A methionine in a loop, next to a histidine, is the most distinctive residue of the site considered here, on a Rieske domain-containing protein from Desulfobacterales. Nearby, a helix at the start of the target chain presents a hydrophobic patch of phenylalanines and leucines. The binder is a helical minibinder of 93 residues. All structures and outcomes described here are model predictions, and none comes from an experiment.

Target sequence: MKFFKRLLGICETAPPNDPHAWTVSNGIVSINLARMPELNTPGSAVRLEGKDPAHRLLVFHGDDGQHHAVSNRCTHMGRRIDPIAGSKIIQCCSVSKSTFTYDGKPVGGAAKKPLQTYPVDREGDTLTITLSNDG

Starting binder sequence: NREDFFMFLLYILYRYLRRVARYAFGSPSPRNVERAARRMVRDYSREEKREMRRLLRMALRLMRQGRGKGFGSRRERREQRRLAEFILRLLLQ

Co-folded model of the target and the binder:
Amino acid sequence: MKFFKRLLGICETAPPNDPHAWTVSNGIVSINLARMPELNTPGSAVRLEGKDPAHRLLVFHGDDGQHHAVSNRCTHMGRRIDPIAGSKIIQCCSVSKSTFTYDGKPVGGAAKKPLQTYPVDREGDTLTITLSNDG
Amino acid sequence: NREDFFMFLLYILYRYLRRVARYAFGSPSPRNVERAARRMVRDYSREEKREMRRLLRMALRLMRQGRGKGFGSRRERREQRRLAEFILRLLLQ
């Protein structure tokens, strides 16, 4: 990661190329994996935001072979988060480098509070993420 | 331009550390900003230390030469200079 991006809190994870490949309704996020090949390989990720103003999500294909969804808002200073390849951790993109397990447990850097995670279920080519009221 | 970019990056770092200081220690006082800066660099890699030194040396040089637009009030610009000098001392230990 270029150092100036970290100063600005800019992550490498991008939104999906096809904005119609995912929807949110009644607290359920649905992803059509056939239209979101960005999530096919371990280490890959997308950020999902803008369709539900209450939720900003990081969705990634973990190094454990499973898909995960977490709040894309670090519990320290609210910056976005990237997965770190080969390490089974995710890390805030700020200079404070807050680090969490896939289950949201803080394991490094400045953050002390756990990161919100969301259940992810896969059925064929559909991922569903169950949001909770975290207001 | 490049000179404004370095000065802007220092300003962004300064504003961020003031927010951390307020959150972690109750106020954005210069002492608390230094505490936040010390925590920030604690686990920096050799590469990260090198990049931070490069940024801070450039910003300080521009300030001494009167080049590049400074950001913030006169007081804030003084605090940015002192913060840059403090972090450089930490990174040279």

In the starting design, the binder's first helix spans both regions. Its Phe5, Leu9, Ile12 and Leu13 cover target Phe4, Leu7 and Leu8, while its Tyr16, Arg19, Val20 and Tyr23 gather around target Met77. The second helix touches target Val95, and the third reaches target Phe3 and Lys97. Each candidate is made from the running best, initially this design, and compared with it. All substitutions are in the binder.

## Leu9Tyr/Leu13Ile

Leu9Tyr/Leu13Ile is predicted to be harmful. Both leucines lie in the first helix, where Leu9 rests against target Phe4, Leu7 and Leu8, and Leu13 against target Leu7. The candidate cannot be placed reliably on the target, so its contacts are unknown. A bulky phenol or a β-branched side chain may fit this patch less well than leucine.

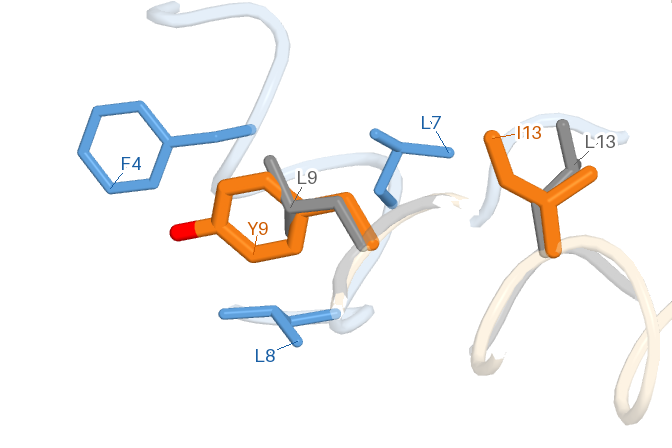
Leu9Tyr/Leu13Ile laid onto the earlier pose, with old side chains in gray, new ones in orange, and target Phe4, Leu7 and Leu8 in blue. Here and below, any dashes link polar atoms that lie close in one sampled model; only those that persist from model to model count as bonds in the text.

## Leu9Phe/Arg19Leu

The prediction for Leu9Phe/Arg19Leu is also harmful. It enlarges the side chain facing the target's helical patch and removes the arginine that hydrogen-bonds to the backbone of target Met77. No dependable pose emerges. Crowding or the lost hydrogen bond could outweigh any relief from removing a positive charge near target Arg79.

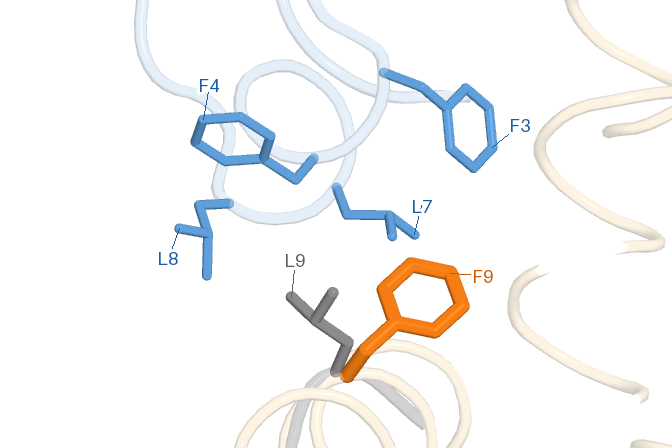
Leu9Phe laid onto the earlier pose, beside target Phe3, Phe4, Leu7 and Leu8.

## Val20Glu/Gly70Arg

Together, Val20Glu/Gly70Arg are predicted to be harmful. Binder Val20 sits against target His76 and Met77, whereas Gly70, in a binder loop, has no consistent partner. The new arrangement is uncertain. Partly burying a carboxylate could be costly, as could losing the glycine's backbone freedom.

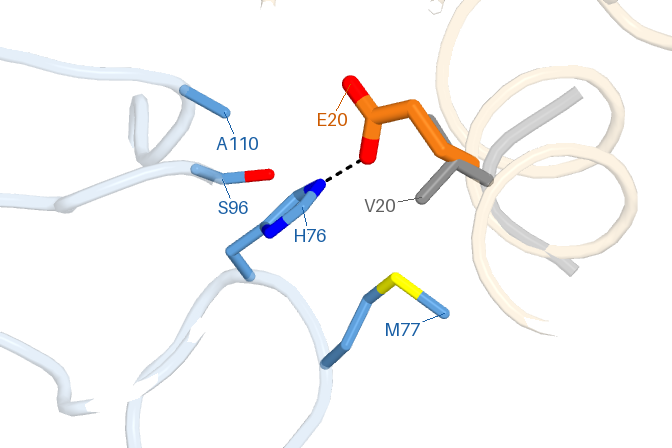
Val20Glu with target His76, Met77, Ser96 and Ala110.

## Tyr23His/Glu48Gln

Tyr23His/Glu48Gln comes out as harmful in the prediction. Binder Tyr23 leans on target His76 and Met77, and Glu48, in the binder's third helix, forms a salt bridge with target Lys97. Histidine offers a smaller ring and glutamine has no charge, but without a reliable pose neither explanation can be checked.

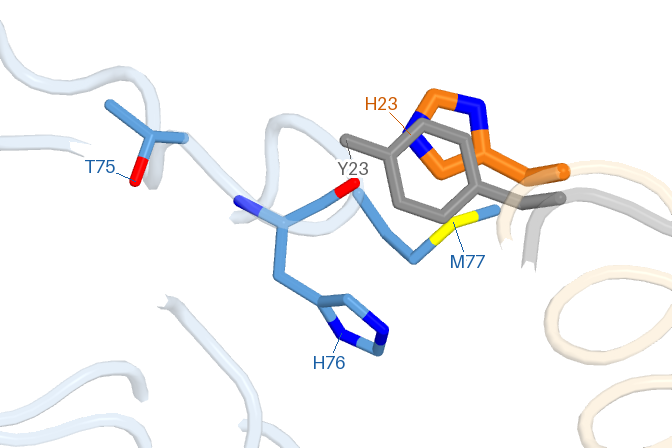
Tyr23His near target Thr75, His76 and Met77.

## Tyr16Leu/Tyr23Asn

Tyr16Leu/Tyr23Asn is predicted to be harmful, leaving the starting design as the running best. Binder Tyr16 touches target Met77, Arg79, Ser94 and Val95 and hydrogen-bonds to target Ser94 and Ser96. A leucine side chain cannot make those bonds, and asparagine at 23 removes a second ring from beside the methionine. Either loss may matter, although the candidate's placement is unresolved.

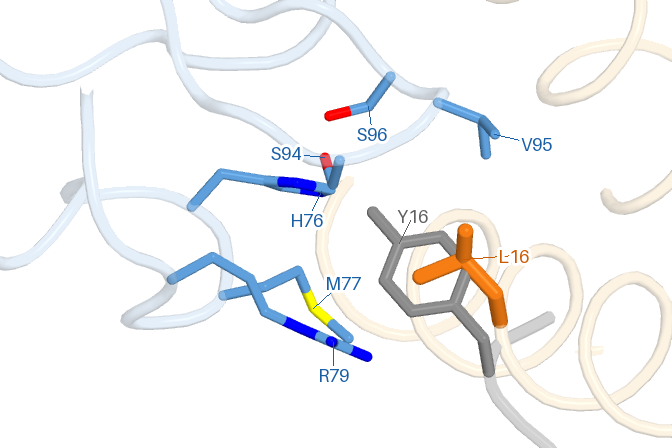
Tyr16Leu among target His76, Met77, Arg79, Ser94, Val95 and Ser96.

## Glu48Asp/Leu55Phe

Glu48Asp/Leu55Phe is predicted to be very helpful, and the candidate becomes the running best. In the third helix, Asp48 keeps the salt bridge to target Lys97, while Phe55 settles against target Phe3 and Leu7, which the leucine only grazes. The larger ring plausibly fills out this hydrophobic contact, though the two substitutions are not separated.

Elsewhere, binder Asp43 and Tyr44 gain hydrogen bonds to the backbone of target Gly109 and Val95, respectively, and binder Arg42 approaches the like charge of target Lys112. Binder Tyr16 loses its bond to target Ser94, and binder Arg19 its packing against target Met77.

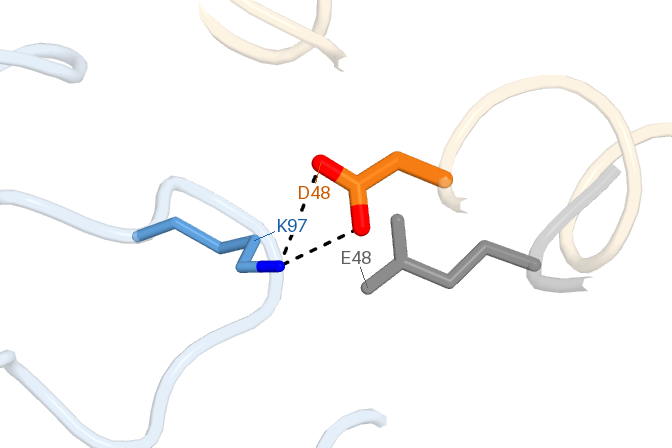
Glu48Asp beside target Lys97.

## Val20Met/Asp48Trp

Against the new running best, Val20Met/Asp48Trp is predicted to be very harmful. Tryptophan cannot replace the aspartate's salt bridge to target Lys97, and methionine puts a longer chain where valine meets target His76 and Met77. Excess bulk at either position is a possible cause, but the model settles on no trustworthy pose.

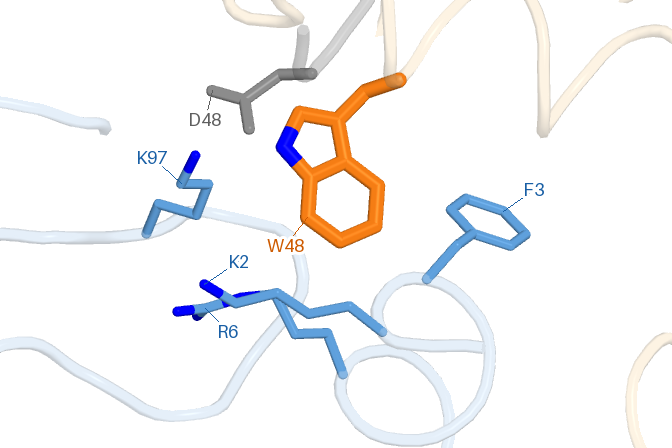
Asp48Trp with target Lys2, Phe3, Arg6 and Lys97.

## Leu9Gly/Phe55Tyr

For Leu9Gly/Phe55Tyr, the predicted effect is strongly harmful. Where binder Leu9 covers target Phe4, Leu7 and Leu8, glycine merely brushes Leu7. Binder Tyr55 still lies against target Phe3 and Leu7. The lost hydrophobic surface and glycine's low helix propensity offer the readiest explanation, although the added hydroxyl may also carry a cost.

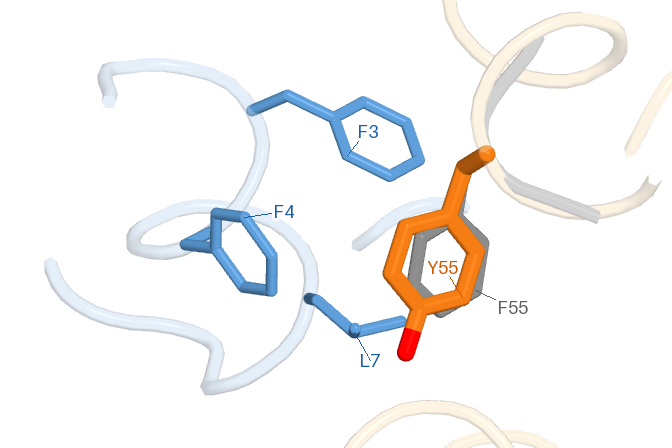
Phe55Tyr beside target Phe3, Phe4 and Leu7.

## Ile12Leu/Phe55Leu

Ile12Leu/Phe55Leu is predicted to be harmful by a wide margin. Binder Leu12 keeps the isoleucine's contact with target Leu8 and adds target Leu7, but binder Leu9 loses its own contact with Leu8. Leucine at 55 no longer holds target Phe3 and Leu7. This fits a need for the ring's reach, with the change in the first helix as another possible contributor.

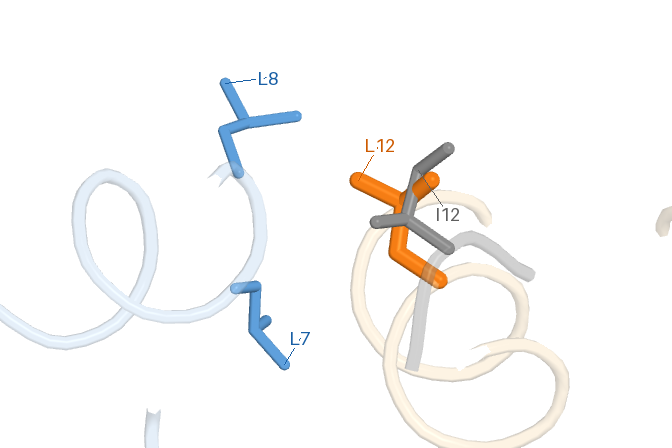
Ile12Leu with target Leu7 and Leu8.

## Asp48Thr/Glu51Tyr

Asp48Thr/Glu51Tyr is predicted to be harmless, ranking about level with the running best, and is not carried forward. Threonine exchanges the salt bridge to target Lys97 for a hydrogen bond, and Tyr51, a turn further along the binder's third helix, rests on target Phe3 as the glutamate does. A negative charge at 48 thus appears dispensable, at least in this pairing.

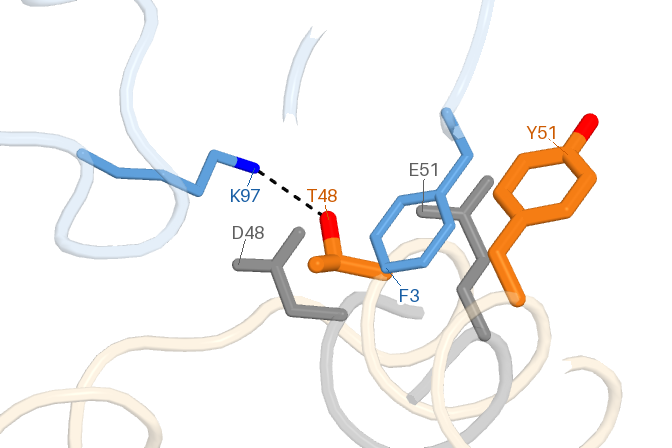
Asp48Thr/Glu51Tyr with target Phe3 and Lys97.

## Asp43Gln/Glu51Leu

The model rates Asp43Gln/Glu51Leu as very harmful. Gln43, in a binder loop, retains the hydrogen bond to the backbone of target Gly109, and binder Leu51 still meets target Phe3. Binder Tyr44 loses its bond to the backbone of target Val95, but binder Tyr16 regains one to target Ser94. These contacts do not explain so large a decline.

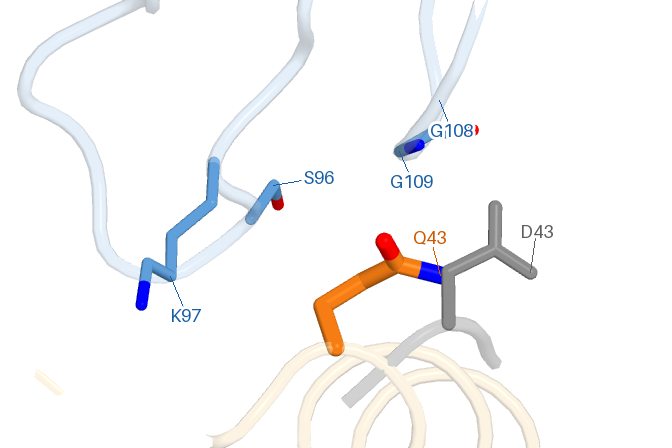
Asp43Gln near target Ser96, Lys97, Gly108 and Gly109.

## Phe5Trp/Leu13Ile

Phe5Trp/Leu13Ile is predicted to be severely harmful. In the running best, binder Phe5 contacts target Phe4 and binder Leu13 contacts target Leu7, whereas the candidate has no well-defined pose. The indole may be too large, or isoleucine may suit the helix poorly. Both candidates carrying Leu13Ile fare badly, but each has a second substitution that could be responsible.

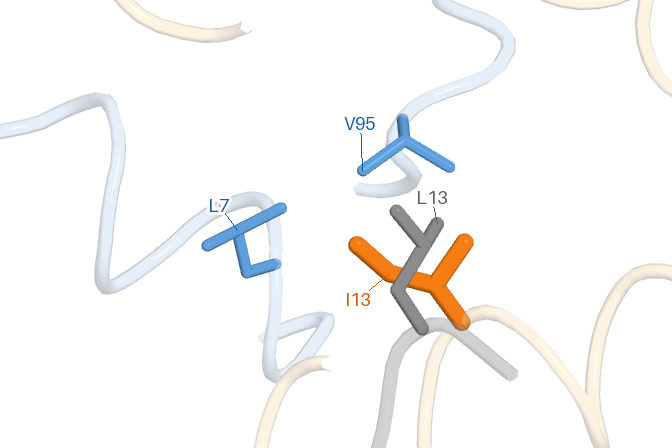
Leu13Ile with target Leu7 and Val95.

## Arg19Trp/Phe55Ile

With Arg19Trp/Phe55Ile, the prediction is again very harmful. Binder Trp19 removes the charge near target Arg79 and lies against target Met77, while binder Ile55 still reaches target Phe3 and Leu7. The contacts give no clear reason for the result. Isoleucine may cover that surface less well than a flat ring, or tryptophan may be awkward to accommodate.

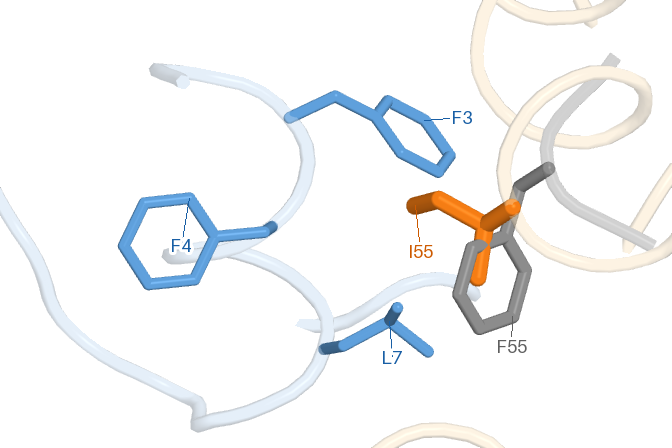
Phe55Ile beside target Phe3, Phe4 and Leu7.

## Ile12Gln/Phe71Tyr

Ile12Gln/Phe71Tyr is predicted to be highly helpful, and both substitutions enter the running best. Binder Gln12 touches target Leu8 as the isoleucine does, and neither ring at loop position 71 makes a lasting target contact.

The pose, however, shifts. Binder Tyr16 gives up target Val95 and Ser96 and hydrogen-bonds to the backbone of target Met77. Binder Arg39, in the second helix, gains packing against target His76 and a hydrogen bond to it through its own backbone, while binder Leu13 leaves target Leu7. The benefit may come from this reseating around the methionine loop.

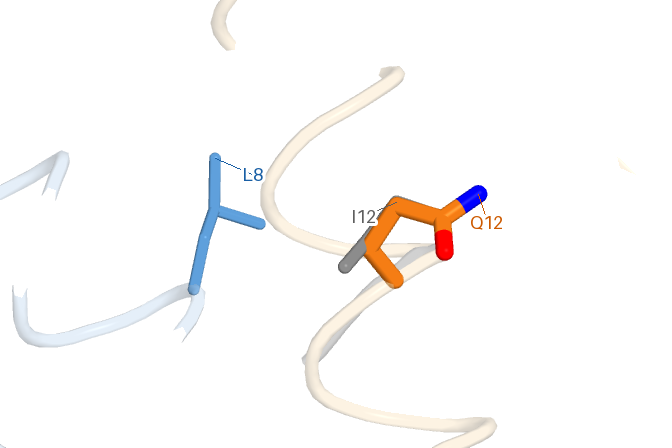
Ile12Gln beside target Leu8, with the old binder laid onto the new pose.

## Glu34Gln/Tyr71Phe

Glu34Gln/Tyr71Phe is predicted to be harmless, with no appreciable change, so the running best stands. Neither position 34, in the second helix, nor position 71 engages the target steadily before or after. Since phenylalanine returns without evident cost, Gln12 is the likelier source of the preceding gain, provided Glu34Gln is not compensating.

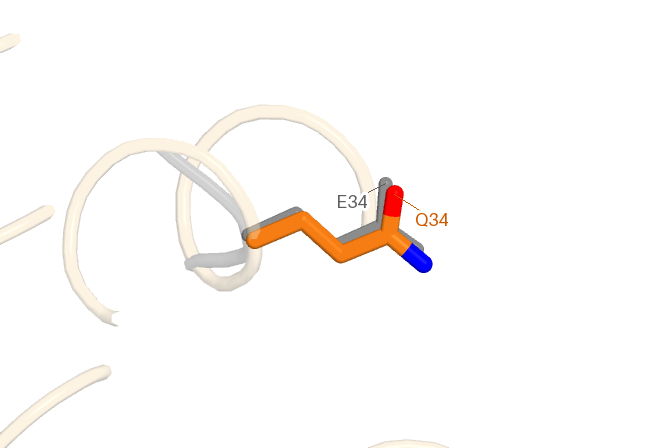
Glu34Gln, with no target residue near enough to be drawn.

## Arg39Thr/Tyr44Ala

Arg39Thr/Tyr44Ala is predicted to be very harmful. Binder Arg39 hydrogen-bonds with target His76 and lies along both it and Met77, while binder Tyr44 bridges target Phe3 and Val95. Neither smaller replacement keeps a stable contact. The pose shifts, and binder Tyr16 loses its bond to the target Met77 backbone and its contact with target Arg79. One or both original side chains probably help to seat the binder.

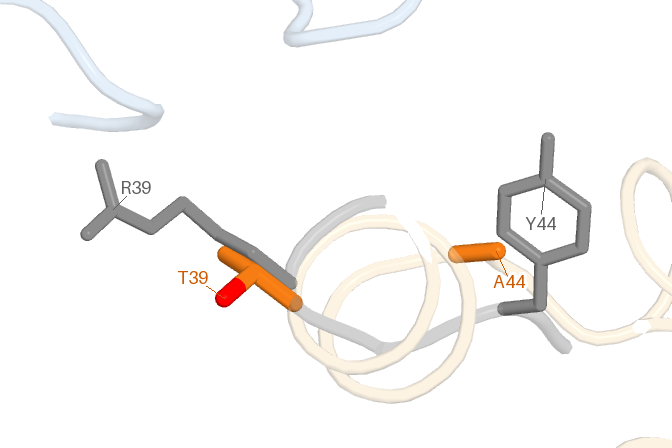
Arg39Thr/Tyr44Ala, with the old binder laid onto the new pose and no target residue close enough to be drawn.

## The resulting interface

The best design overall carries Ile12Gln/Glu48Asp/Leu55Phe/Phe71Tyr. It ranks far above the starting design, and its interface is predicted with confidence.

Final binder sequence: NREDFFMFLLYQLYRYLRRVARYAFGSPSPRNVERAARRMVRDYSREDKREMRRFLRMALRLMRQGRGKGYGSRRERREQRRLAEFILRLLLQ

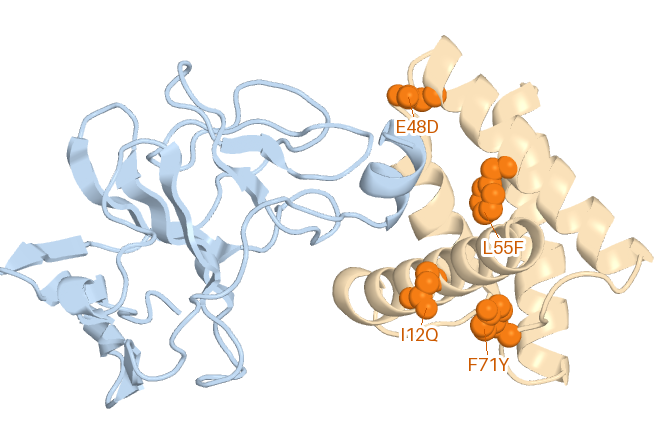
The whole final complex, with the target in pale blue, the binder in pale orange and the side chains that differ from the start as orange spheres.

Because the substitutions come in pairs, preferences at single positions remain inferences. Over the target's helical patch of Phe3, Phe4, Leu7 and Leu8, the predictions favor a fitted hydrophobic cover from binder Phe5, Phe6, Leu9, Met52 and Phe55, with glutamine at 12 beside target Leu8. Around target His76 and Met77, they favor side chains that can both pack and hydrogen-bond, namely binder Tyr16 and Arg39, supported by the nonpolar Val20 and Met40. An aromatic Tyr44 in the binder links target Phe3 and Val95. Binder position 48, which finally rests on target Val95, does well with a short polar residue, either aspartate or, in the earlier pose, threonine.

The predictions disfavor candidates that enlarge binder positions 5, 9, 20 or 48, strip the side chain from 9, or place isoleucine at 13 or a hydrophobic residue at 19. They also disfavor those that shorten binder Tyr16, Tyr23, Arg39 or Tyr44, or replace Phe55, even with another residue able to reach the same target surface.